# Mutating a minibinder against a Nannocystis S1 domain protein

The target is an S1 RNA-binding domain-containing protein from Nannocystis.

Target sequence: MSEDTSLSVARADLIGERVLARVTRVEHYGLYLRHEDIAILVLIPDVSLEPIDLRARYRVGDEVEVRIVRYVAEHGLFKGSLVA

Starting minibinder: MKKLKEEFLKLLKELRVLLIILKRPIGEDELFEFMLAIDKELKKDDGKTAEEIVEEIAKKIGKKFSKSDKKAVKKLIKVMKKLEKLAKKMEKLQ

Predicted structure:
Amino acid sequence: MSEDTSLSVARADLIGERVLARVTRVEHYGLYLRHEDIAILVLIPDVSLEPIDLRARYRVGDEVEVRIVRYVAEHGLFKGSLVA
Amino acid sequence: MKKLKEEFLKLLKELRVLLIILKRPIGEDELFEFMLAIDKELKKDDGKTAEEIVEEIAKKIGKKFSKSDKKAVKKLIKVMKKLEKLAKKMEKLQ
């Protein structure tokens, strides 16, 4: 096993997994979340199948379960989804 | 206040639809990059028009938009601006 498990490989193993993440920032267009040392963005169509006011529904510090969809290396962010 | 809330919900619905329809012509990874760039430009709040913002971001990411896609992206930026403006107005009126 590589000693580089703290690198991107250890984080890539989260793809497909559901994790408990904390809301770090709420925008009209999406939710920013954090799980341990990874940052996640969920765009509003992936937060709810219905129209939703994110700033009314979520506050910084809220915990949500999120599925890790994939890594977007250009920005150091994982794409997440709250919709199954 | 009721009228403002109705307009706000309408804009949220438009935002959602625009993000859905732009996935295909932009691409999912590129849409993330695009949204982050738009957010950064809007936070500067330097008076740029939606047209100016679209041109700058398209050039930066090397993306060439069709006429209809460019129109949708401009609308997306305008909707995002209106949402922030309306949210601030609603806070004042409470």

All structures and changes in binding described here are computed predictions, not measurements.

## E to W at position 28 and M to Y at position 35

Introducing E to W at position 28 and M to Y at position 35 greatly decreases the binder's predicted affinity. Both sit in its second helix, where E28 forms salt bridges with target R70 and K79, and M35 rests against target Y29. The variant cannot be placed on the target with confidence, so its contacts are unknown. Lost charge pairing and added bulk are both plausible causes. The starting design remains the incumbent, the best design so far.

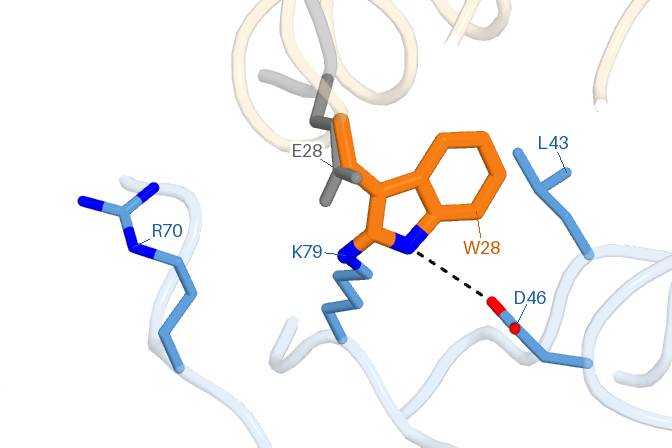
The E to W mutation at position 28 near target R70 and K79, with the old side chain gray, the new one orange and target residues blue. Here and below, any dashes link polar atoms that lie close in one sampled model; the discussion ignores those that don't recur across predictions.

## L to K at position 19

The variant with L to K at position 19 behaves as a severely compromised binder in the prediction. In the binder's first helix, L19 lies against target P45. Lysine trades that nonpolar contact for a salt bridge with target D46 and brings its charge close to target K79. Binder K23 meanwhile loses its own bridge to D46, and binder I20 comes off P45. The new ion pair thus appears merely to replace an existing one, at the cost of hydrophobic packing. L19 stays.

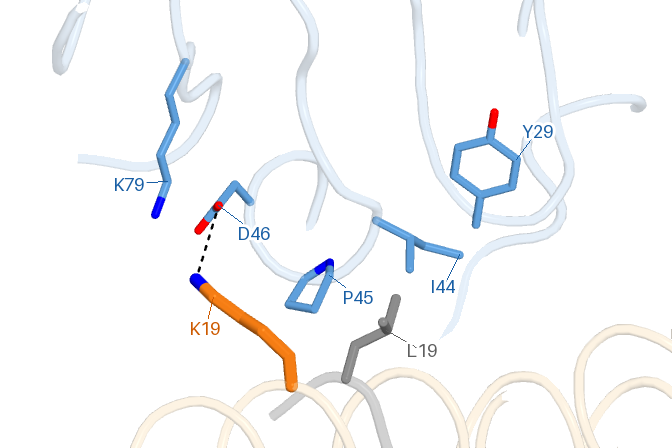
The L to K mutation at position 19, with target P45, D46 and K79.

## R to Q at position 16 and E to S at position 33

With R to Q at position 16 and E to S at position 33, the binder is expected to bind about as tightly as the incumbent. From the first helix, R16 lies along target loop residues L49 and E50 and hydrogen-bonds to the backbone of S48 and L49. Glutamine retains only the bond to S48 and leans on target P45. In the second helix, S33 removes a like-charge approach to target E74 and hydrogen-bonds to E74 and H75. A loss at one site may offset a gain at the other. Neither mutation is kept.

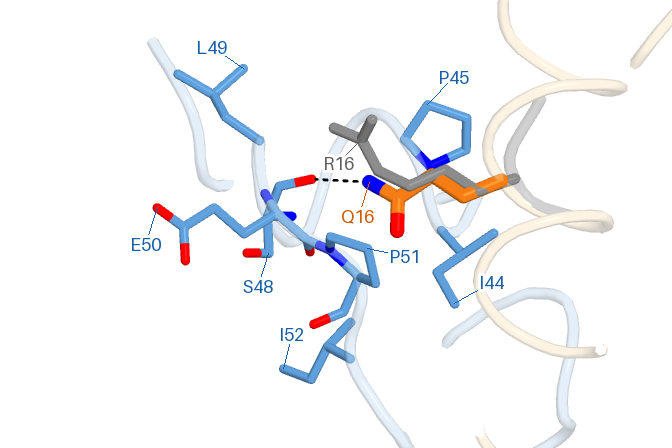
The R to Q mutation at position 16, with target P45, S48, L49 and E50.

## L to W at position 36

The modelled interaction of the variant with L to W at position 36 loses strength against the incumbent. L36, in the second helix, contacts target Y32, H75 and L77, and tryptophan meets the same residues. The contacts do not account for the decline, although the indole ring may be too bulky for the space. The mutation is dropped.

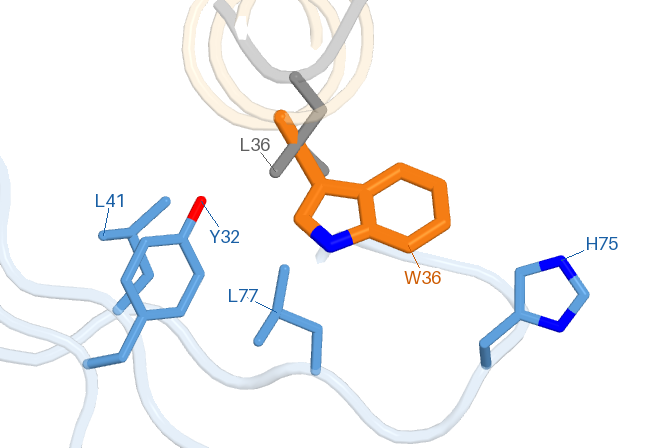
The L to W mutation at position 36, with target Y32, H75 and L77.

## L to F at position 36 and D to S at position 39

This step combines L to F at position 36 with D to S at position 39, and the prediction is sharply reduced binding. Phenylalanine retains target Y32 and H75 but loses L77. One helical turn along, serine preserves the hydrogen bond from position 39 to target Y29 and removes an acid from beside target E27, but gives up the salt bridge with target R25. Binder E28 also loses its bridge to target R70. Either the larger ring or the lost ion pairs could be responsible, and both mutations are discarded.

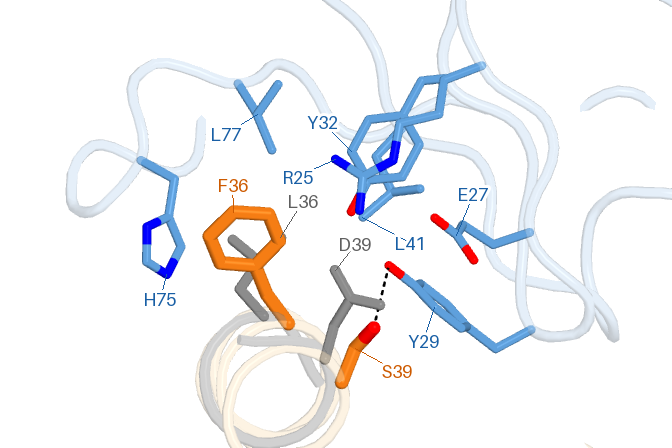
The L to F mutation at position 36 and D to S at position 39, with target R25, Y29, Y32, H75 and L77.

## R to A at position 16

The variant with R to A at position 16 is predicted to bind less avidly than the incumbent. Alanine only grazes target I44 and P45, and the packing and backbone hydrogen bonds that arginine supplies to the target loop disappear. Binder L15 also exchanges target H28 for I44. Position 16 seems to need a side chain long enough to reach the loop, and R16 is retained.

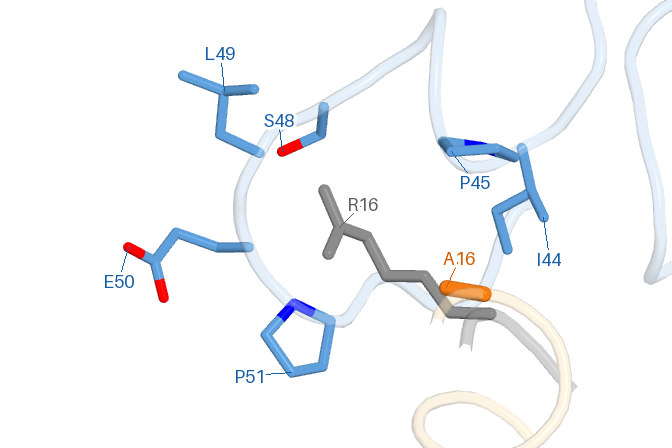
The R to A mutation at position 16, with target I44, P45, S48, L49 and E50.

## F to R at position 32

Introducing F to R at position 32 greatly lowers the predicted affinity. F32 extends from the second helix onto target strand residues L41, L43, V72 and K79. No reliable bound arrangement emerges for the arginine variant. A positive charge is presumably ill suited to a largely hydrophobic patch bordered by a lysine. F32 stays.

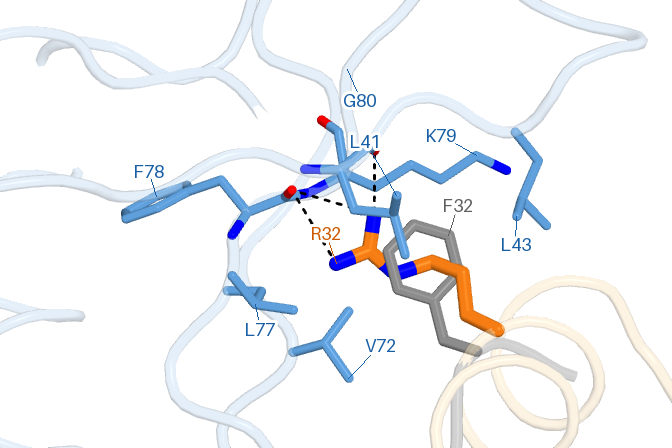
The F to R mutation at position 32, with target L41, L43, V72 and K79.

## R to M at position 16 and L to M at position 31

The variant with R to M at position 16 and L to M at position 31 is predicted to be roughly equivalent to the incumbent. M16 forfeits the backbone hydrogen bonds but lies against target I44, E50 and P51. In the second helix, M31 only brushes target L43, which leucine contacts more fully, and binder E28 loses its bridge to target R70. Nonpolar packing at position 16 may make up for these losses, though the pair does not isolate that effect. The incumbent stands.

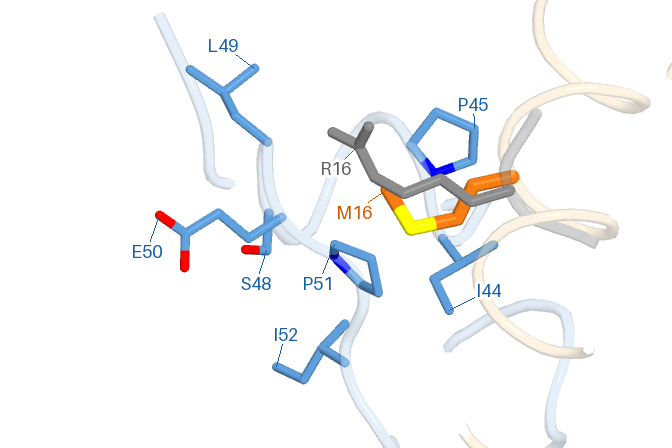
The R to M mutation at position 16, with target I44, E50 and P51.

## R to Y at position 16

With R to Y at position 16, the binder is expected to bind more tightly. Tyrosine preserves arginine's hydrogen bonds to the backbone of target S48 and L49 while packing against I44, P45, E50 and P51. The gain probably comes from combining a broad ring, well suited to proline surfaces, with a polar tip. Methionine offers the packing without the hydrogen bonds, glutamine a little of each, and alanine almost nothing. This variant becomes the incumbent.

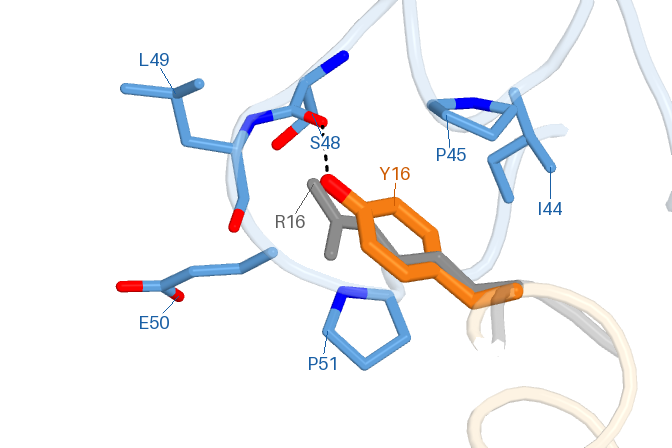
The R to Y mutation at position 16, with target I44, P45, S48, L49, E50 and P51.

## I to M at position 20

The computed interaction of the variant with I to M at position 20 is weaker than the incumbent's. Both side chains reach from the first helix to target P45, so the contacts leave the difference unexplained. Flexible methionine may pay more to be held in place than branched isoleucine does. I20 is retained.

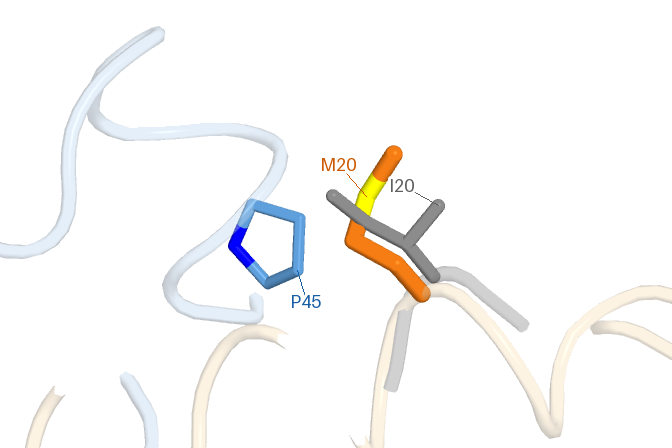
The I to M mutation at position 20, with target P45.

## L to W at position 12 and F to M at position 32

This step pairs L to W at position 12 with F to M at position 32, and binding is predicted to fall steeply. In the first helix, W12 keeps leucine's contact with target D53, adds I44, P51 and I52, and hydrogen-bonds to the backbone of H28. M32 remains on target L41, V72 and K79 but loses L43 and L77. Poorer coverage of that patch would fit the earlier arginine result, but tryptophan could also be at fault despite its added contacts. Neither mutation is carried forward.

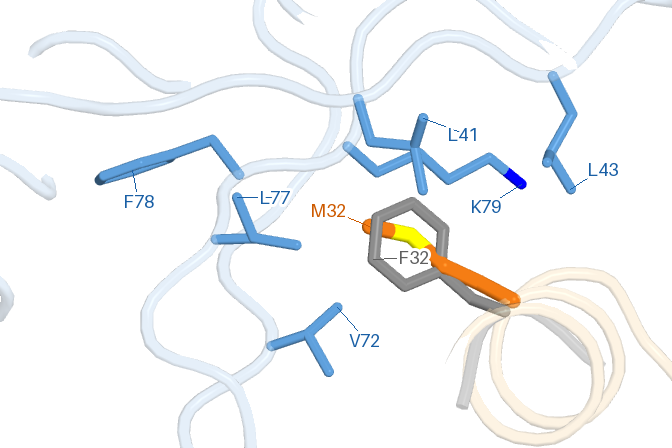
The F to M mutation at position 32, with target L41, L43, V72, L77 and K79.

## L to V at position 36

The variant with L to V at position 36 is predicted to bind more avidly than the incumbent. Leucine here contacts target Y32, L41, H75 and L77, whereas valine touches only H75. The backbone of binder E33, however, gains a hydrogen bond to H75. A smaller side chain may let the second helix settle better against this target loop, consistent with the poorer showing of the tryptophan and phenylalanine variants. V36 joins Y16 in the incumbent.

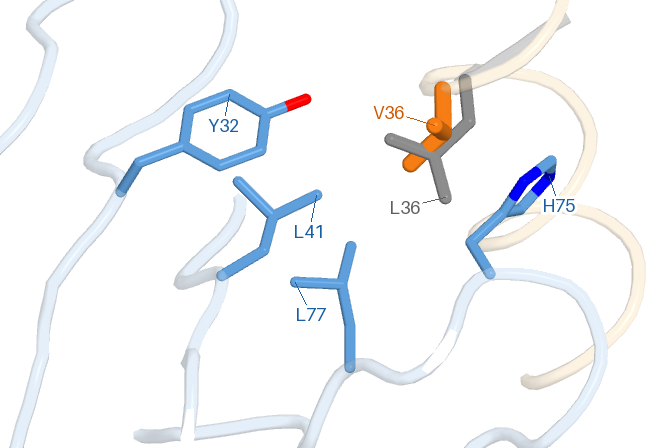
The L to V mutation at position 36, with target Y32, L41, H75 and L77.

## Y to Q at position 16

Introducing Y to Q at position 16 causes a large drop in predicted affinity. Glutamine holds on to target P45 and the backbone of S48, but loses the packing on I44, E50 and P51 and the backbone hydrogen bonds to L49 and E50. Binder L12 also leaves target I52. The earlier, neutral glutamine result was set against arginine and included a second mutation. This direct comparison supports the value of tyrosine's wider coverage, and Y16 stays.

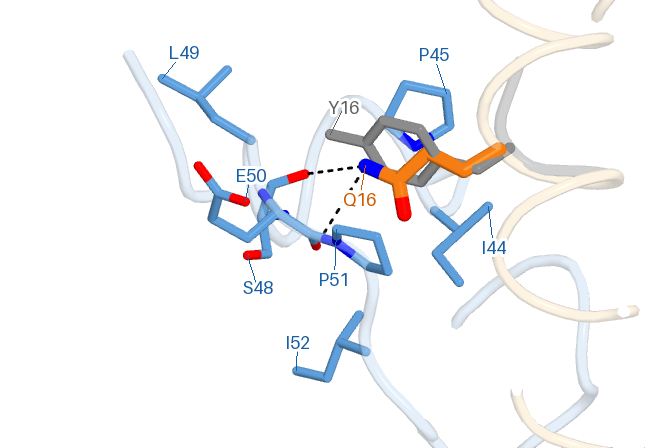
The Y to Q mutation at position 16, with target I44, P45, S48, L49, E50 and P51.

## K to R at position 43

The variant with K to R at position 43 behaves much like the incumbent in the prediction. From the second helix, either side chain forms a salt bridge with target E27 while lying near the like charge of target R25. The unchanged charge probably explains the unchanged outcome, and K43 is kept.

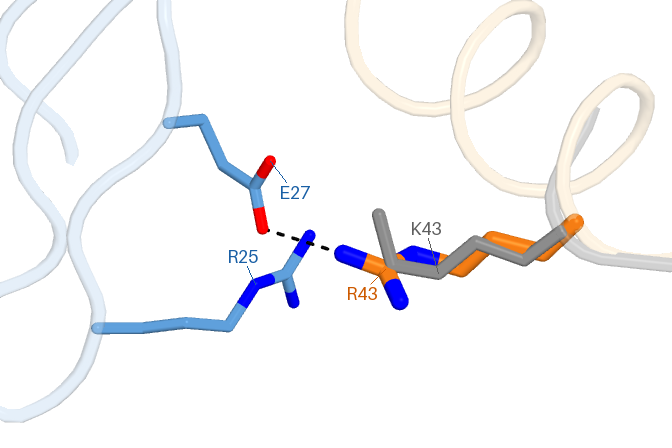
The K to R mutation at position 43, with target R25 and E27.

## E to N at position 33 and I to Y at position 61

With E to N at position 33 and I to Y at position 61, the binder is expected to bind more tightly. N33 gives up contact with target V72 but stays against E74 and H75, keeping the backbone hydrogen bond without placing an acid beside E74. In the third helix, I61 has no consistent target contact, whereas Y61 lies against E74 and hydrogen-bonds to H75. Binder K60 also gains a salt bridge with E74. Charge relief and the added contacts may both contribute, and their shares cannot be separated. Both mutations enter the incumbent.

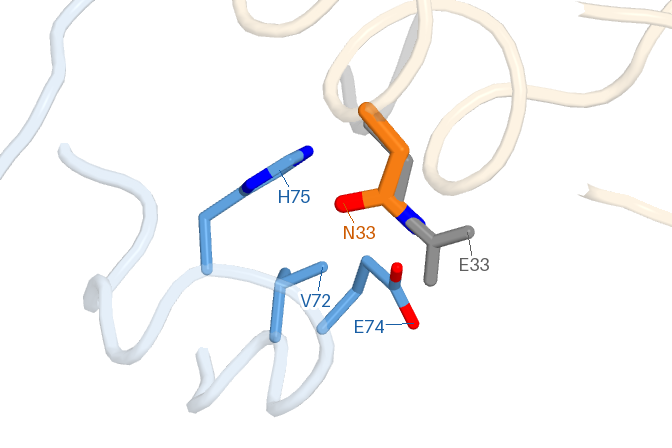
The E to N mutation at position 33, with target V72, E74 and H75.

## F to K at position 8 and K to R at position 75

The modelled interaction of the variant with F to K at position 8 and K to R at position 75 keeps about the strength of the incumbent. In the first helix, K8 replaces phenylalanine's packing on target H28 and D53 with a salt bridge to D53, apparently an even trade. Binder position 75, in the fourth helix, makes no lasting contact with either side chain. The incumbent is unchanged.

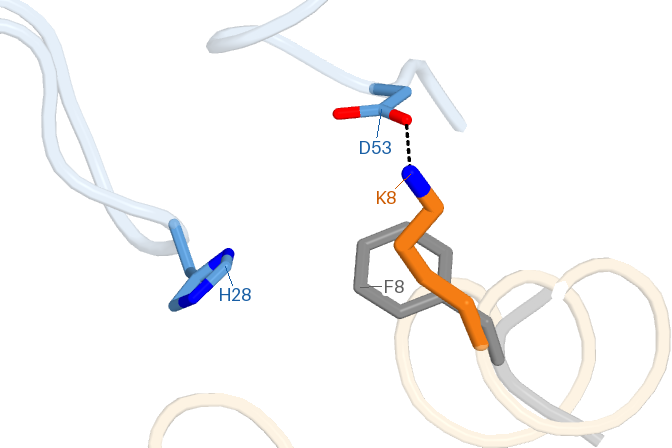
The F to K mutation at position 8, with target H28 and D53.

## M to A at position 35

The variant with M to A at position 35 is predicted to bind about as well as the incumbent. Alanine keeps methionine's contact with target Y29 but no longer reaches L43. Binder L19 gains contact with Y29, while binder K60 loses its bridge to target E74. A long side chain seems dispensable here, but shortening it brings no advantage, so M35 remains.

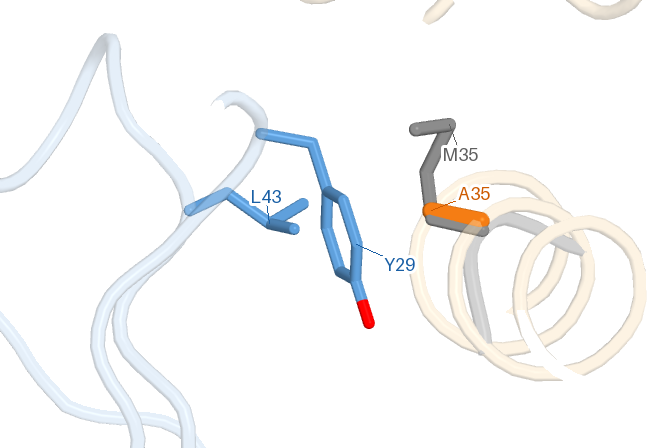
The M to A mutation at position 35, with target Y29 and L43.

## Final design and the target's preferences

The best design carries R to Y at position 16, E to N at position 33, L to V at position 36 and I to Y at position 61. It is predicted to bind far better than the starting design, with a confidently modelled interface.

Final minibinder: MKKLKEEFLKLLKELYVLLIILKRPIGEDELFNFMVAIDKELKKDDGKTAEEIVEEIAKKYGKKFSKSDKKAVKKLIKVMKKLEKLAKKMEKLQ

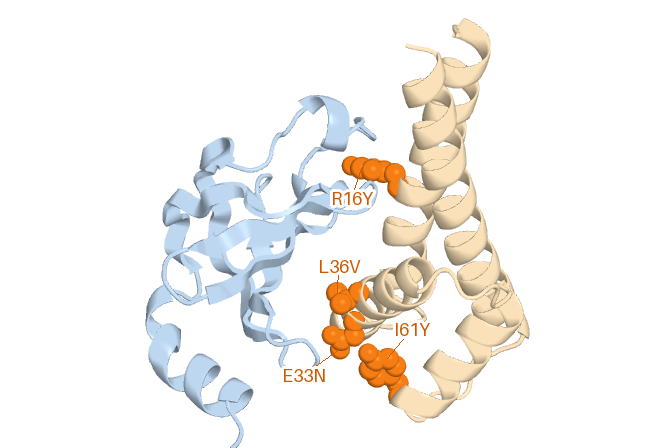
The final complex, with the target pale blue, the binder pale orange and the side chains that differ from the start as orange spheres.

On the binder's first helix, the predictions favor tyrosine at position 16, where it covers target I44, P45 and P51 and hydrogen-bonds to the backbone from S48 to E50. Beside it, they favor leucine at 19 and isoleucine at 20 against target P45. On the second helix, they favor phenylalanine at 32 over the hydrophobic strand surface and a compact valine at 36. Near target E74 and H75, they favor neutral asparagine at 33 together with tyrosine at 61.

Binder E28, opposite target R70 and K79, and binder D39, opposite target R25, appear worth keeping acidic, although each is changed only alongside another mutation. Positions 8 and 35 look more tolerant, and 43 accepts either lysine or arginine. The predictions argue against positive charge at 19 or 32, large rings at 36, methionine at 20, and alanine or glutamine in place of tyrosine at 16.